Target, a bacterial ammonia monooxygenase (possibly a single domain): MSAIGQKLRKTQGGIILWCPACHSGHEVKLGRNGWAWNNRDDSPTIIPSVYMSVGDWKCHCIVKDGRIEYLTDSTHDLRGKSVELPDWPFSGEPT

Starting design, an 89-residue minibinder: MDEEEEEYFEIFREALSSPDFKRRLQIVAAGLMGSDDSEVAREFAKLLEKSKDKREIKKAVKELLEKYKDDEELAFLLKALLRAIQEIK

Predicted starting complex, target first:
Amino acid sequence: MSAIGQKLRKTQGGIILWCPACHSGHEVKLGRNGWAWNNRDDSPTIIPSVYMSVGDWKCHCIVKDGRIEYLTDSTHDLRGKSVELPDWPFSGEPT
Amino acid sequence: MDEEEEEYFEIFREALSSPDFKRRLQIVAAGLMGSDDSEVAREFAKLLEKSKDKREIKKAVKELLEKYKDDEELAFLLKALLRAIQEIK
Repeated sequence: MSAIGQKLRKTQGGIILWCPACHSGHEVKLGRNGWAWNNRDDSPTIIPSVYMSVGDWKCHCIVKDGRIEYLTDSTHDLRGKSVELPDWPFSGEPT
Repeated sequence: MDEEEEEYFEIFREALSSPDFKRRLQIVAAGLMGSDDSEVAREFAKLLEKSKDKREIKKAVKELLEKYKDDEELAFLLKALLRAIQEIK
């Protein structure tokens, strides 16, 4: 992952945002098979919604204008809430 | 040092230090492997369920790495996970 500002990281085929509910990244693939991104690193909008499911864990969210809105079909404690998209953790970013 | 690998490594190292590290690893990996019902994440979850300890998890990660070695992004992620497992022996 390479840095895209404080909030995003770049992968080979997409971007990753930090989800405080999952305590992990959510990768979305950009391009014809994937998501649209408004090219803002400080206030990202990602279309369509982001969904991840493994076992009993579900996270379904909308990323808009630098905020994460968690939909109510999520299984975690942030379901139905909206939070500011956090800065990426573990950054040793210089400057 | 490869800062991209370092960030994956730090995420996995934190998950591995959890008392419930198998469940944390499943969630962490599913998020990093991509949205929308990742087949690889489900395969990893099944392998984790069968694994009794970190040595068996290491073996499972090596199997996935060999199977998906042509997927550069996934291989990079799996290599970082493998290094995190080796560090906490």

The site spanned several target strands and their flanking loops. Binder helix 1 lay against target Met1, Ser2, Arg9, Trp18, His23 and Phe90. Helix 2 covered target Cys22, Ser24, Met52, Val54 and Trp57, with binder Gly31 hydrogen-bonded to target Glu27, backbone to backbone. Helix 5 reached target Thr11.

All structures and outcomes here were computed, and none rests on a binding measurement. Each candidate was made by mutating the current lead, initially the starting binder.

## Candidate 1: Asp36Asn

Asp36Asn changed a binder loop residue that grazed target Trp35 and Tyr51. Predicted affinity held level. Asn36 rested against Trp35, but neither this contact nor the lost charge seemed to matter much.

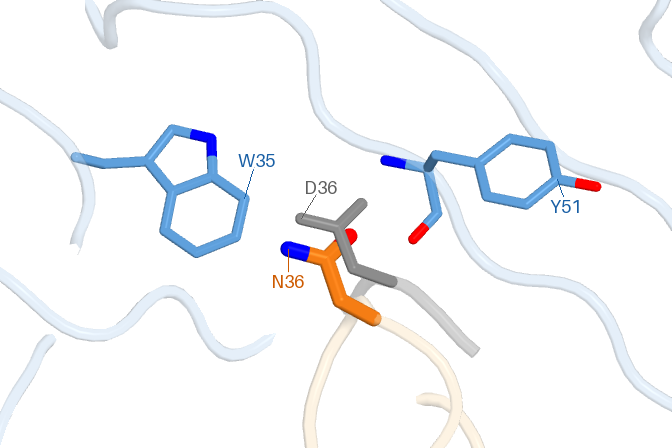
Asp36Asn is shown with the old side chain in gray, the new one in orange, and target Trp35 and Tyr51 in blue. Each close-up shows one of several predicted models, with close polar atoms joined by dashes; the text goes by what most predictions agree on, which may be fewer bonds.

## Candidate 2: Ile11Ala and Glu14His

In helix 1, Ile11Ala shortened a side chain packed against target Trp18 and Phe90, while Glu14His replaced a hydrogen-bond partner of target His23. The pair underperformed severely in silico. No reliable pose emerged. Losing nonpolar bulk beside two aromatic rings was a plausible cause, though this candidate could not separate the mutations.

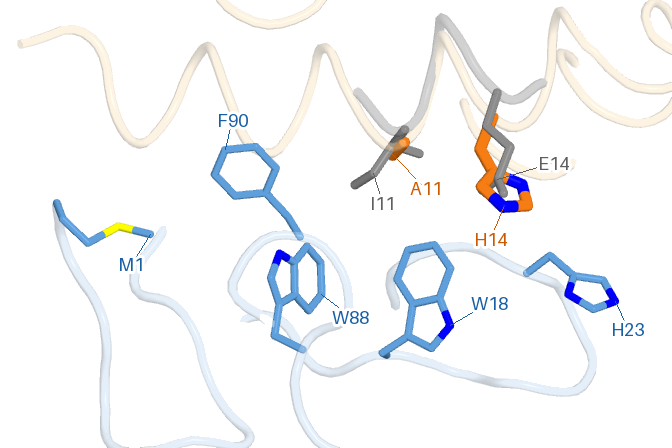
Ile11Ala and Glu14His appear with target Trp18, His23, Trp88 and Phe90.

## Candidate 3: Glu14His

Glu14His alone replaced the glutamate bonded to target His23. It tied with the current lead by the score. His14 leaned on target Phe90 instead; binder Glu73 gained contact with target Gln12, and binder Glu4 lost its hydrogen bond to target Ser2. This tolerance pointed to Ile11Ala as the main liability in candidate 2.

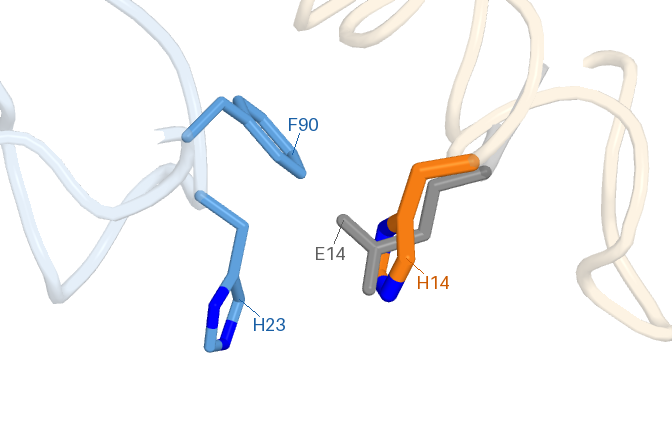
Glu14His is shown with target His23 and Phe90.

## Candidate 4: Glu10Gln

Glu10Gln neutralized a helix 1 residue lying against target Phe90. Predicted affinity was essentially unchanged. Gln10 kept the contact, which apparently did not need a charge.

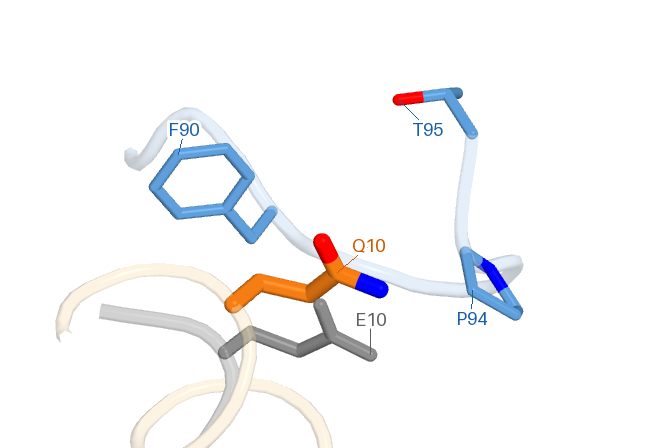
Glu10Gln appears with target Phe90, Pro94 and Thr95.

## Candidate 5: Leu32Gly

Leu32Gly removed a helix 2 side chain that only brushed target Ile16, Ser24, Gly25 and Glu27. It was predicted to destabilize the complex greatly, and the binder could not be placed with confidence. Such light contacts hardly explained the loss. Flexible glycine may have loosened the helix or the binder's core, right beside the backbone bond made by Gly31.

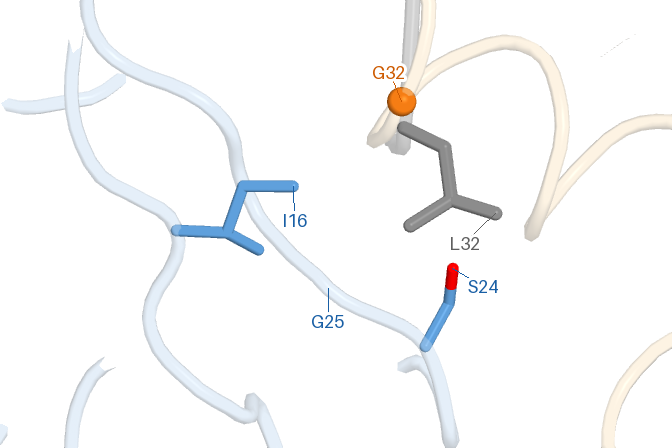
Leu32Gly is overlaid on the earlier design's pose, with target Ile16, Ser24 and Gly25.

## Candidate 6: Asp36Gln

Asp36Gln lengthened and neutralized the loop residue skimming target Trp35 and Tyr51. The candidate matched the current lead in silico. Gln36 settled against Tyr51, suggesting again that one added aromatic contact from this position was worth little.

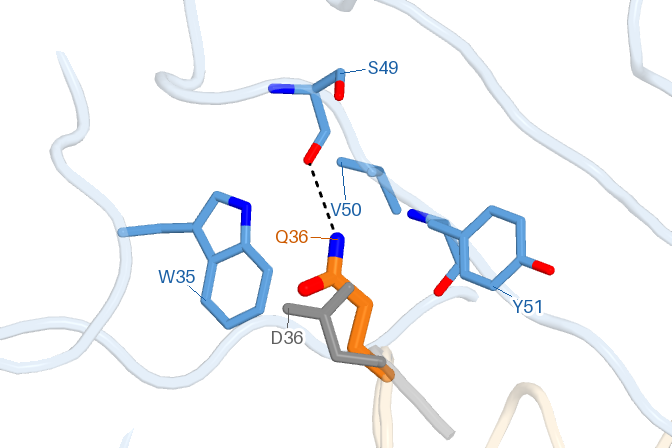
Asp36Gln is shown with target Trp35, Ser49, Val50 and Tyr51.

## Candidate 7: Glu10Tyr and Gln26Leu

Glu10Tyr altered the residue on target Phe90, and Gln26Leu a helix 2 residue just within reach of target Val54. Predicted affinity stayed about the same. Tyr10 met Phe90 and Leu26 packed against Val54, chemically sensible pairings that brought no evident net benefit.

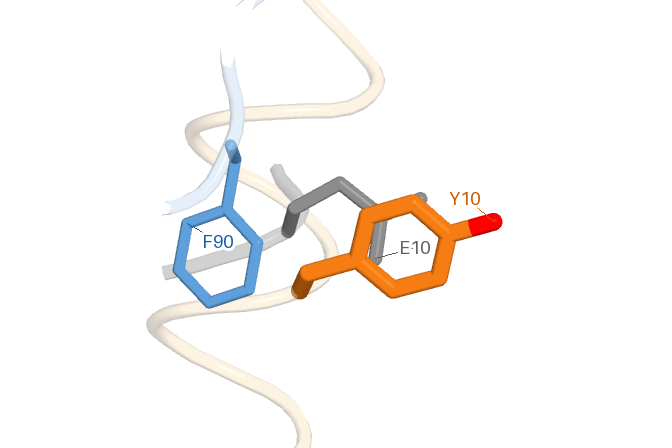
Glu10Tyr appears beside target Phe90.

## Candidate 8: Glu73Asn

Glu73Asn replaced a helix 5 residue that touched target Thr11 and sat near the like charge of target Glu27. The result was equivalent by the score. Asn73 contacted target Gln12, and relieving the repulsion was apparently not enough.

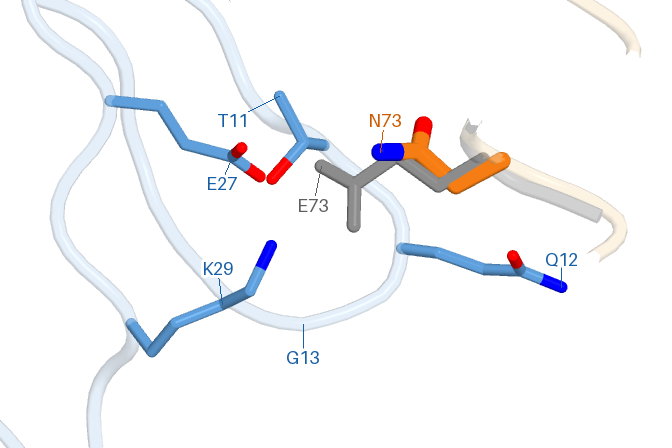
Glu73Asn is shown with target Thr11, Gln12, Glu27 and Lys29.

## Candidate 9: Glu73Leu

Glu73Leu made the same position, near target Thr11 and Glu27, nonpolar. Modelled stability hardly moved. Leu73 reached target Met1, and helix 1 picked up target Pro89, Phe90 and Ser91. However, the binder lost its hydrogen bonds to target Ser2 and the Glu27 backbone, along with its contact on target Met52, so gains and losses may have cancelled.

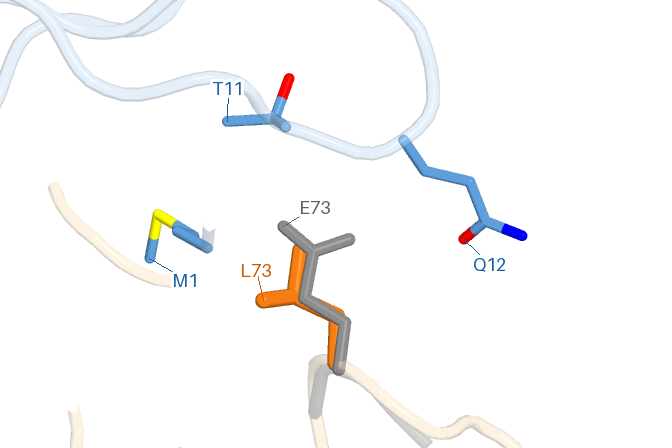
Glu73Leu appears with target Met1, Thr11 and Gln12, the old binder overlaid on the new pose.

## Candidate 10: Val28Ala and Ser35Gln

Val28Ala trimmed a helix 2 residue that held target Ser24 through packing and a backbone hydrogen bond. Ser35Gln extended a loop residue that scarcely reached target Glu27 and Tyr51. Predicted affinity rose, and this candidate became the current lead.

Ala28 kept the backbone bond, while Gln35 lay against target Trp35 and Tyr51 and hydrogen-bonded to the Tyr51 backbone. Binder Glu7 and Ile11 added contacts with target Met1 and Ser24, respectively. Glutamine's longer reach plausibly helped, but neither mutation was tested alone.

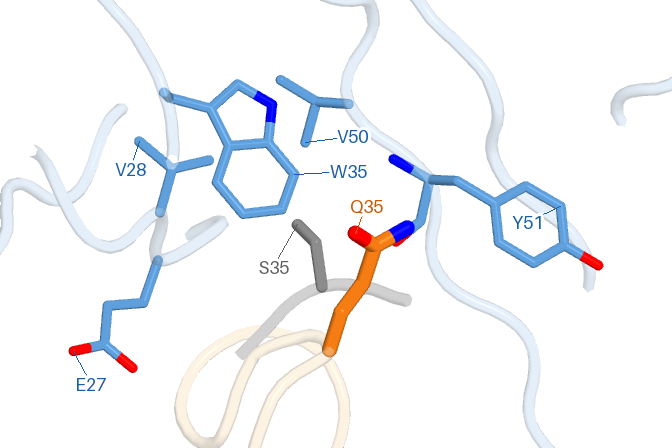
Ser35Gln is shown with target Glu27, Trp35 and Tyr51.

## Candidate 11: Gln35Arg and Glu73His

Gln35Arg replaced the new partner of target Trp35 and Tyr51. Glu73His replaced a glutamate that by now hydrogen-bonded to target Thr11 and Gln12 and formed a salt bridge with target Lys29, while still near Glu27. The pair outperformed the current lead in silico, and both were carried forward.

Arg35 packed against Trp35 and bonded to the backbone of target Asn33. His73 touched Lys29 and hydrogen-bonded to Glu27, while helix 1 traded contacts on target Met1 for Thr11 and Gln12. Turning a repulsion into a hydrogen bond may have helped, as may placing a cation against tryptophan; their shares were unresolved.

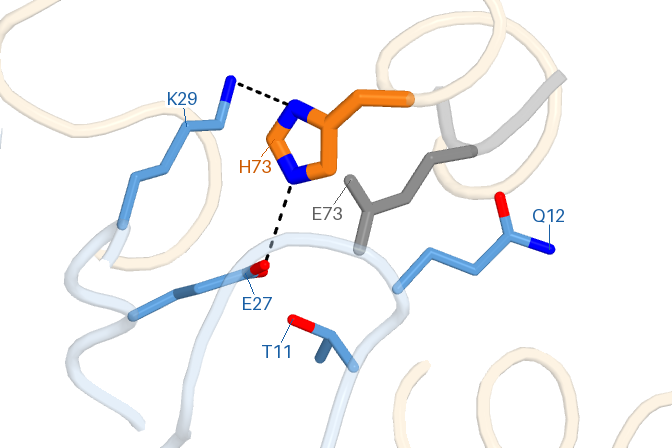
Glu73His appears with target Thr11, Gln12, Glu27 and Lys29.

## Candidate 12: Glu6Phe

Glu6Phe changed a helix 1 residue with no persistent target contact. It was predicted to stabilize the complex and joined the current lead. Phe6 had no steady partner in this model either. Binder Tyr8 and His73 gained contacts with target Gly13, while Tyr8 left target Ile16 and binder Glu4 lost its bond to target Gln12. These exchanges did not clearly explain the gain.

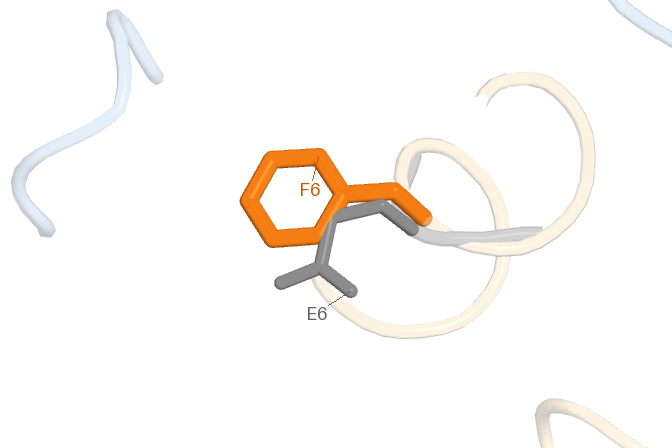
Glu6Phe is shown with no target residue near enough to draw.

## Candidate 13: Gln26His and Phe76Trp

Gln26His altered a residue now resting on target Val54, and Phe76Trp enlarged a helix 5 residue against target Gln12. Predicted affinity fell sharply. With no dependable pose, crowding by either new ring was only a guess, and neither mutation could be singled out.

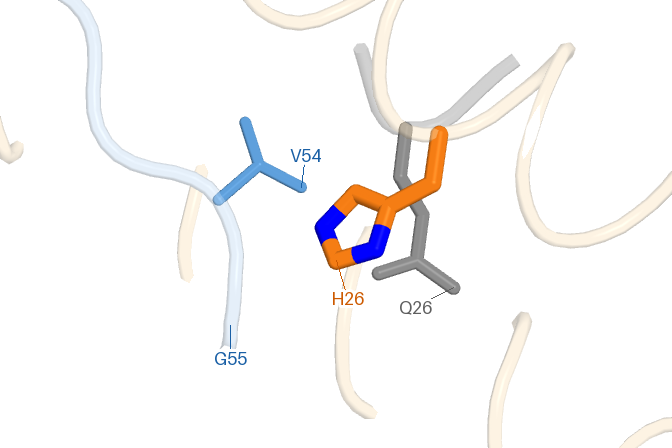
Gln26His appears with target Val54 and Gly55.

## Candidate 14: Tyr8Asn and Glu14Ser

Tyr8Asn removed a helix 1 ring that lay against target Thr11 and Glu27 and hydrogen-bonded to Glu27 and the Gly13 backbone. Glu14Ser shortened the partner of target His23 and Phe90. The candidate was far inferior by the score and gave no trustworthy pose. Since position 14 had tolerated histidine, losing the well-connected tyrosine seemed the likelier cause, although serine was never tested alone.

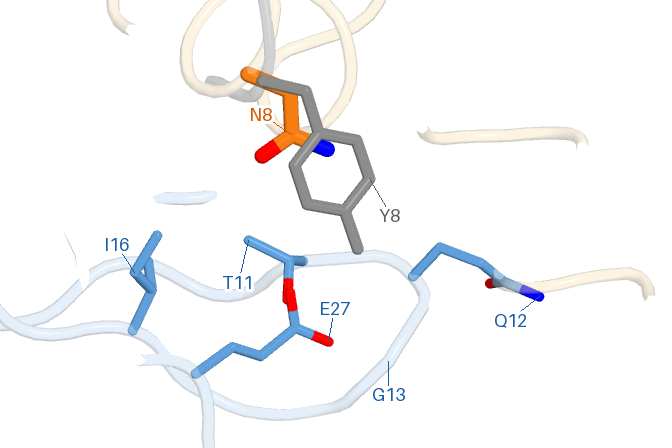
Tyr8Asn is overlaid on the earlier design's pose, with target Thr11, Gly13, Ile16 and Glu27.

## Candidate 15: Glu7Ile

Glu7Ile replaced a helix 1 residue that hydrogen-bonded to target Ser2 and Trp88 and touched target Arg9. Predicted affinity was higher, and the mutation was kept.

Ile7 packed against Arg9 and Trp88, where a nonpolar side chain probably suited the arginine's aliphatic stem and the indole ring. Shifts elsewhere may also have counted. Binder Met1 formed a backbone bond with target Thr95, and the binder regained its Gln12 bond and Ile16 contact. It gave up hydrogen bonds to target Met1 and Gly13, and binder Glu72 left target Gln12.

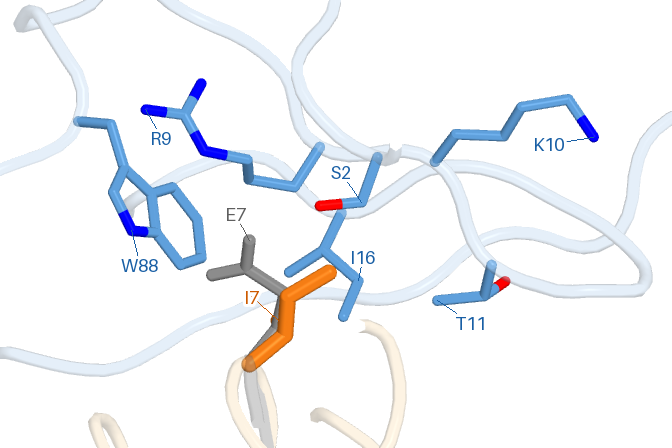
Glu7Ile is shown with target Ser2, Arg9 and Trp88.

## Candidate 16: Glu10Gln and Arg35Gln

Glu10Gln revisited the residue on target Phe90, while Arg35Gln replaced the partner of target Asn33 and Trp35. The pair performed on a par with the current lead in silico and was not kept. Gln10 added hydrogen bonds to target Trp88 and the Ser91 backbone, and Gln35 lay against target Tyr51. Either both effects were small or they offset each other.

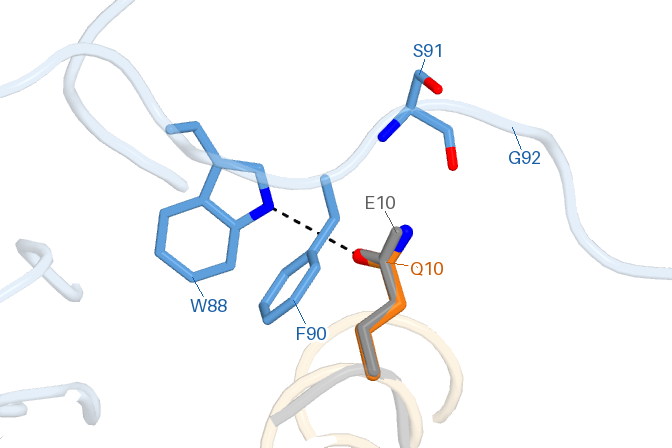
Glu10Gln appears with target Trp88, Phe90 and Ser91.

## Candidate 17: Glu4Asp

Glu4Asp shortened a helix 1 residue that touched target Thr11 and Gln12 and bonded to the Gln12 backbone. Predicted affinity was comparable, so the current lead stood. Asp4 retained that bond and the Thr11 contact, suggesting that the shorter acid sufficed. Binder Ile7 and Tyr8 also gained interactions with Thr11.

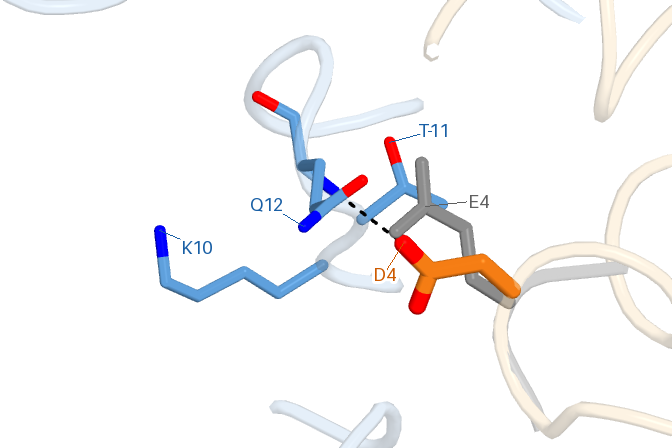
Glu4Asp is shown with target Lys10, Thr11 and Gln12.

## The final design

The best design overall was candidate 15: MDEEEFIYFEIFREALSSPDFKRRLQIAAAGLMGRDDSEVAREFAKLLEKSKDKREIKKAVKELLEKYKDDEHLAFLLKALLRAIQEIK

It carried Glu6Phe, Glu7Ile, Val28Ala, Ser35Arg and Glu73His. Its predicted affinity was far higher than the starting design's, and its interface was modelled with confidence. Here binder Phe6 did rest against target Gly92, Glu93 and Pro94, a possible clue to its earlier benefit.

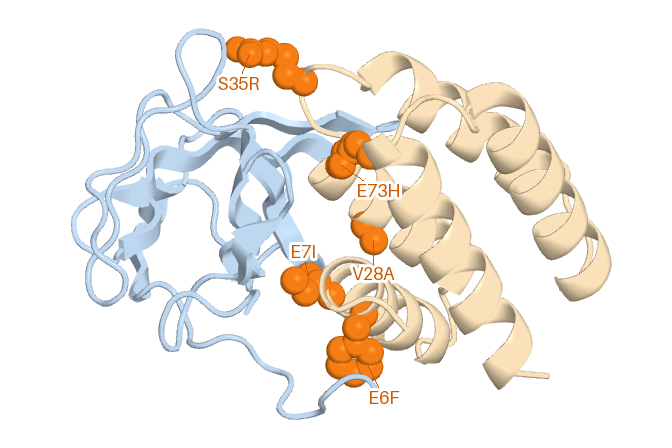
The whole final complex shows the target in pale blue and the binder in pale orange, with side chains that differ from the start as orange spheres.

## What this target wanted from a binder

On binder helix 1, the predictions favored a largely nonpolar face: phenylalanine at 6 near the target's C-terminal tail, isoleucine at 7 against target Arg9 and Trp88, and probably Tyr8 and Ile11 by target Ile16, with the tyrosine bonded to target Glu27. On helix 2 they favored keeping Leu32, beside the backbone bond from Gly31.

Paired mutations gave less direct support for alanine at 28, a long hydrogen-bond donor at 35 near target Trp35 and Tyr51, and histidine at 73 to engage target Glu27. Merely removing the charge at 73 made little predicted difference, as did Glu4Asp, Glu14His and the substitutions tried at 10 and 36.

The predictions argued against glycine at 32, against combining His26 with Trp76 and, by inference from double mutants, against shrinking the side chains at 8 and 11.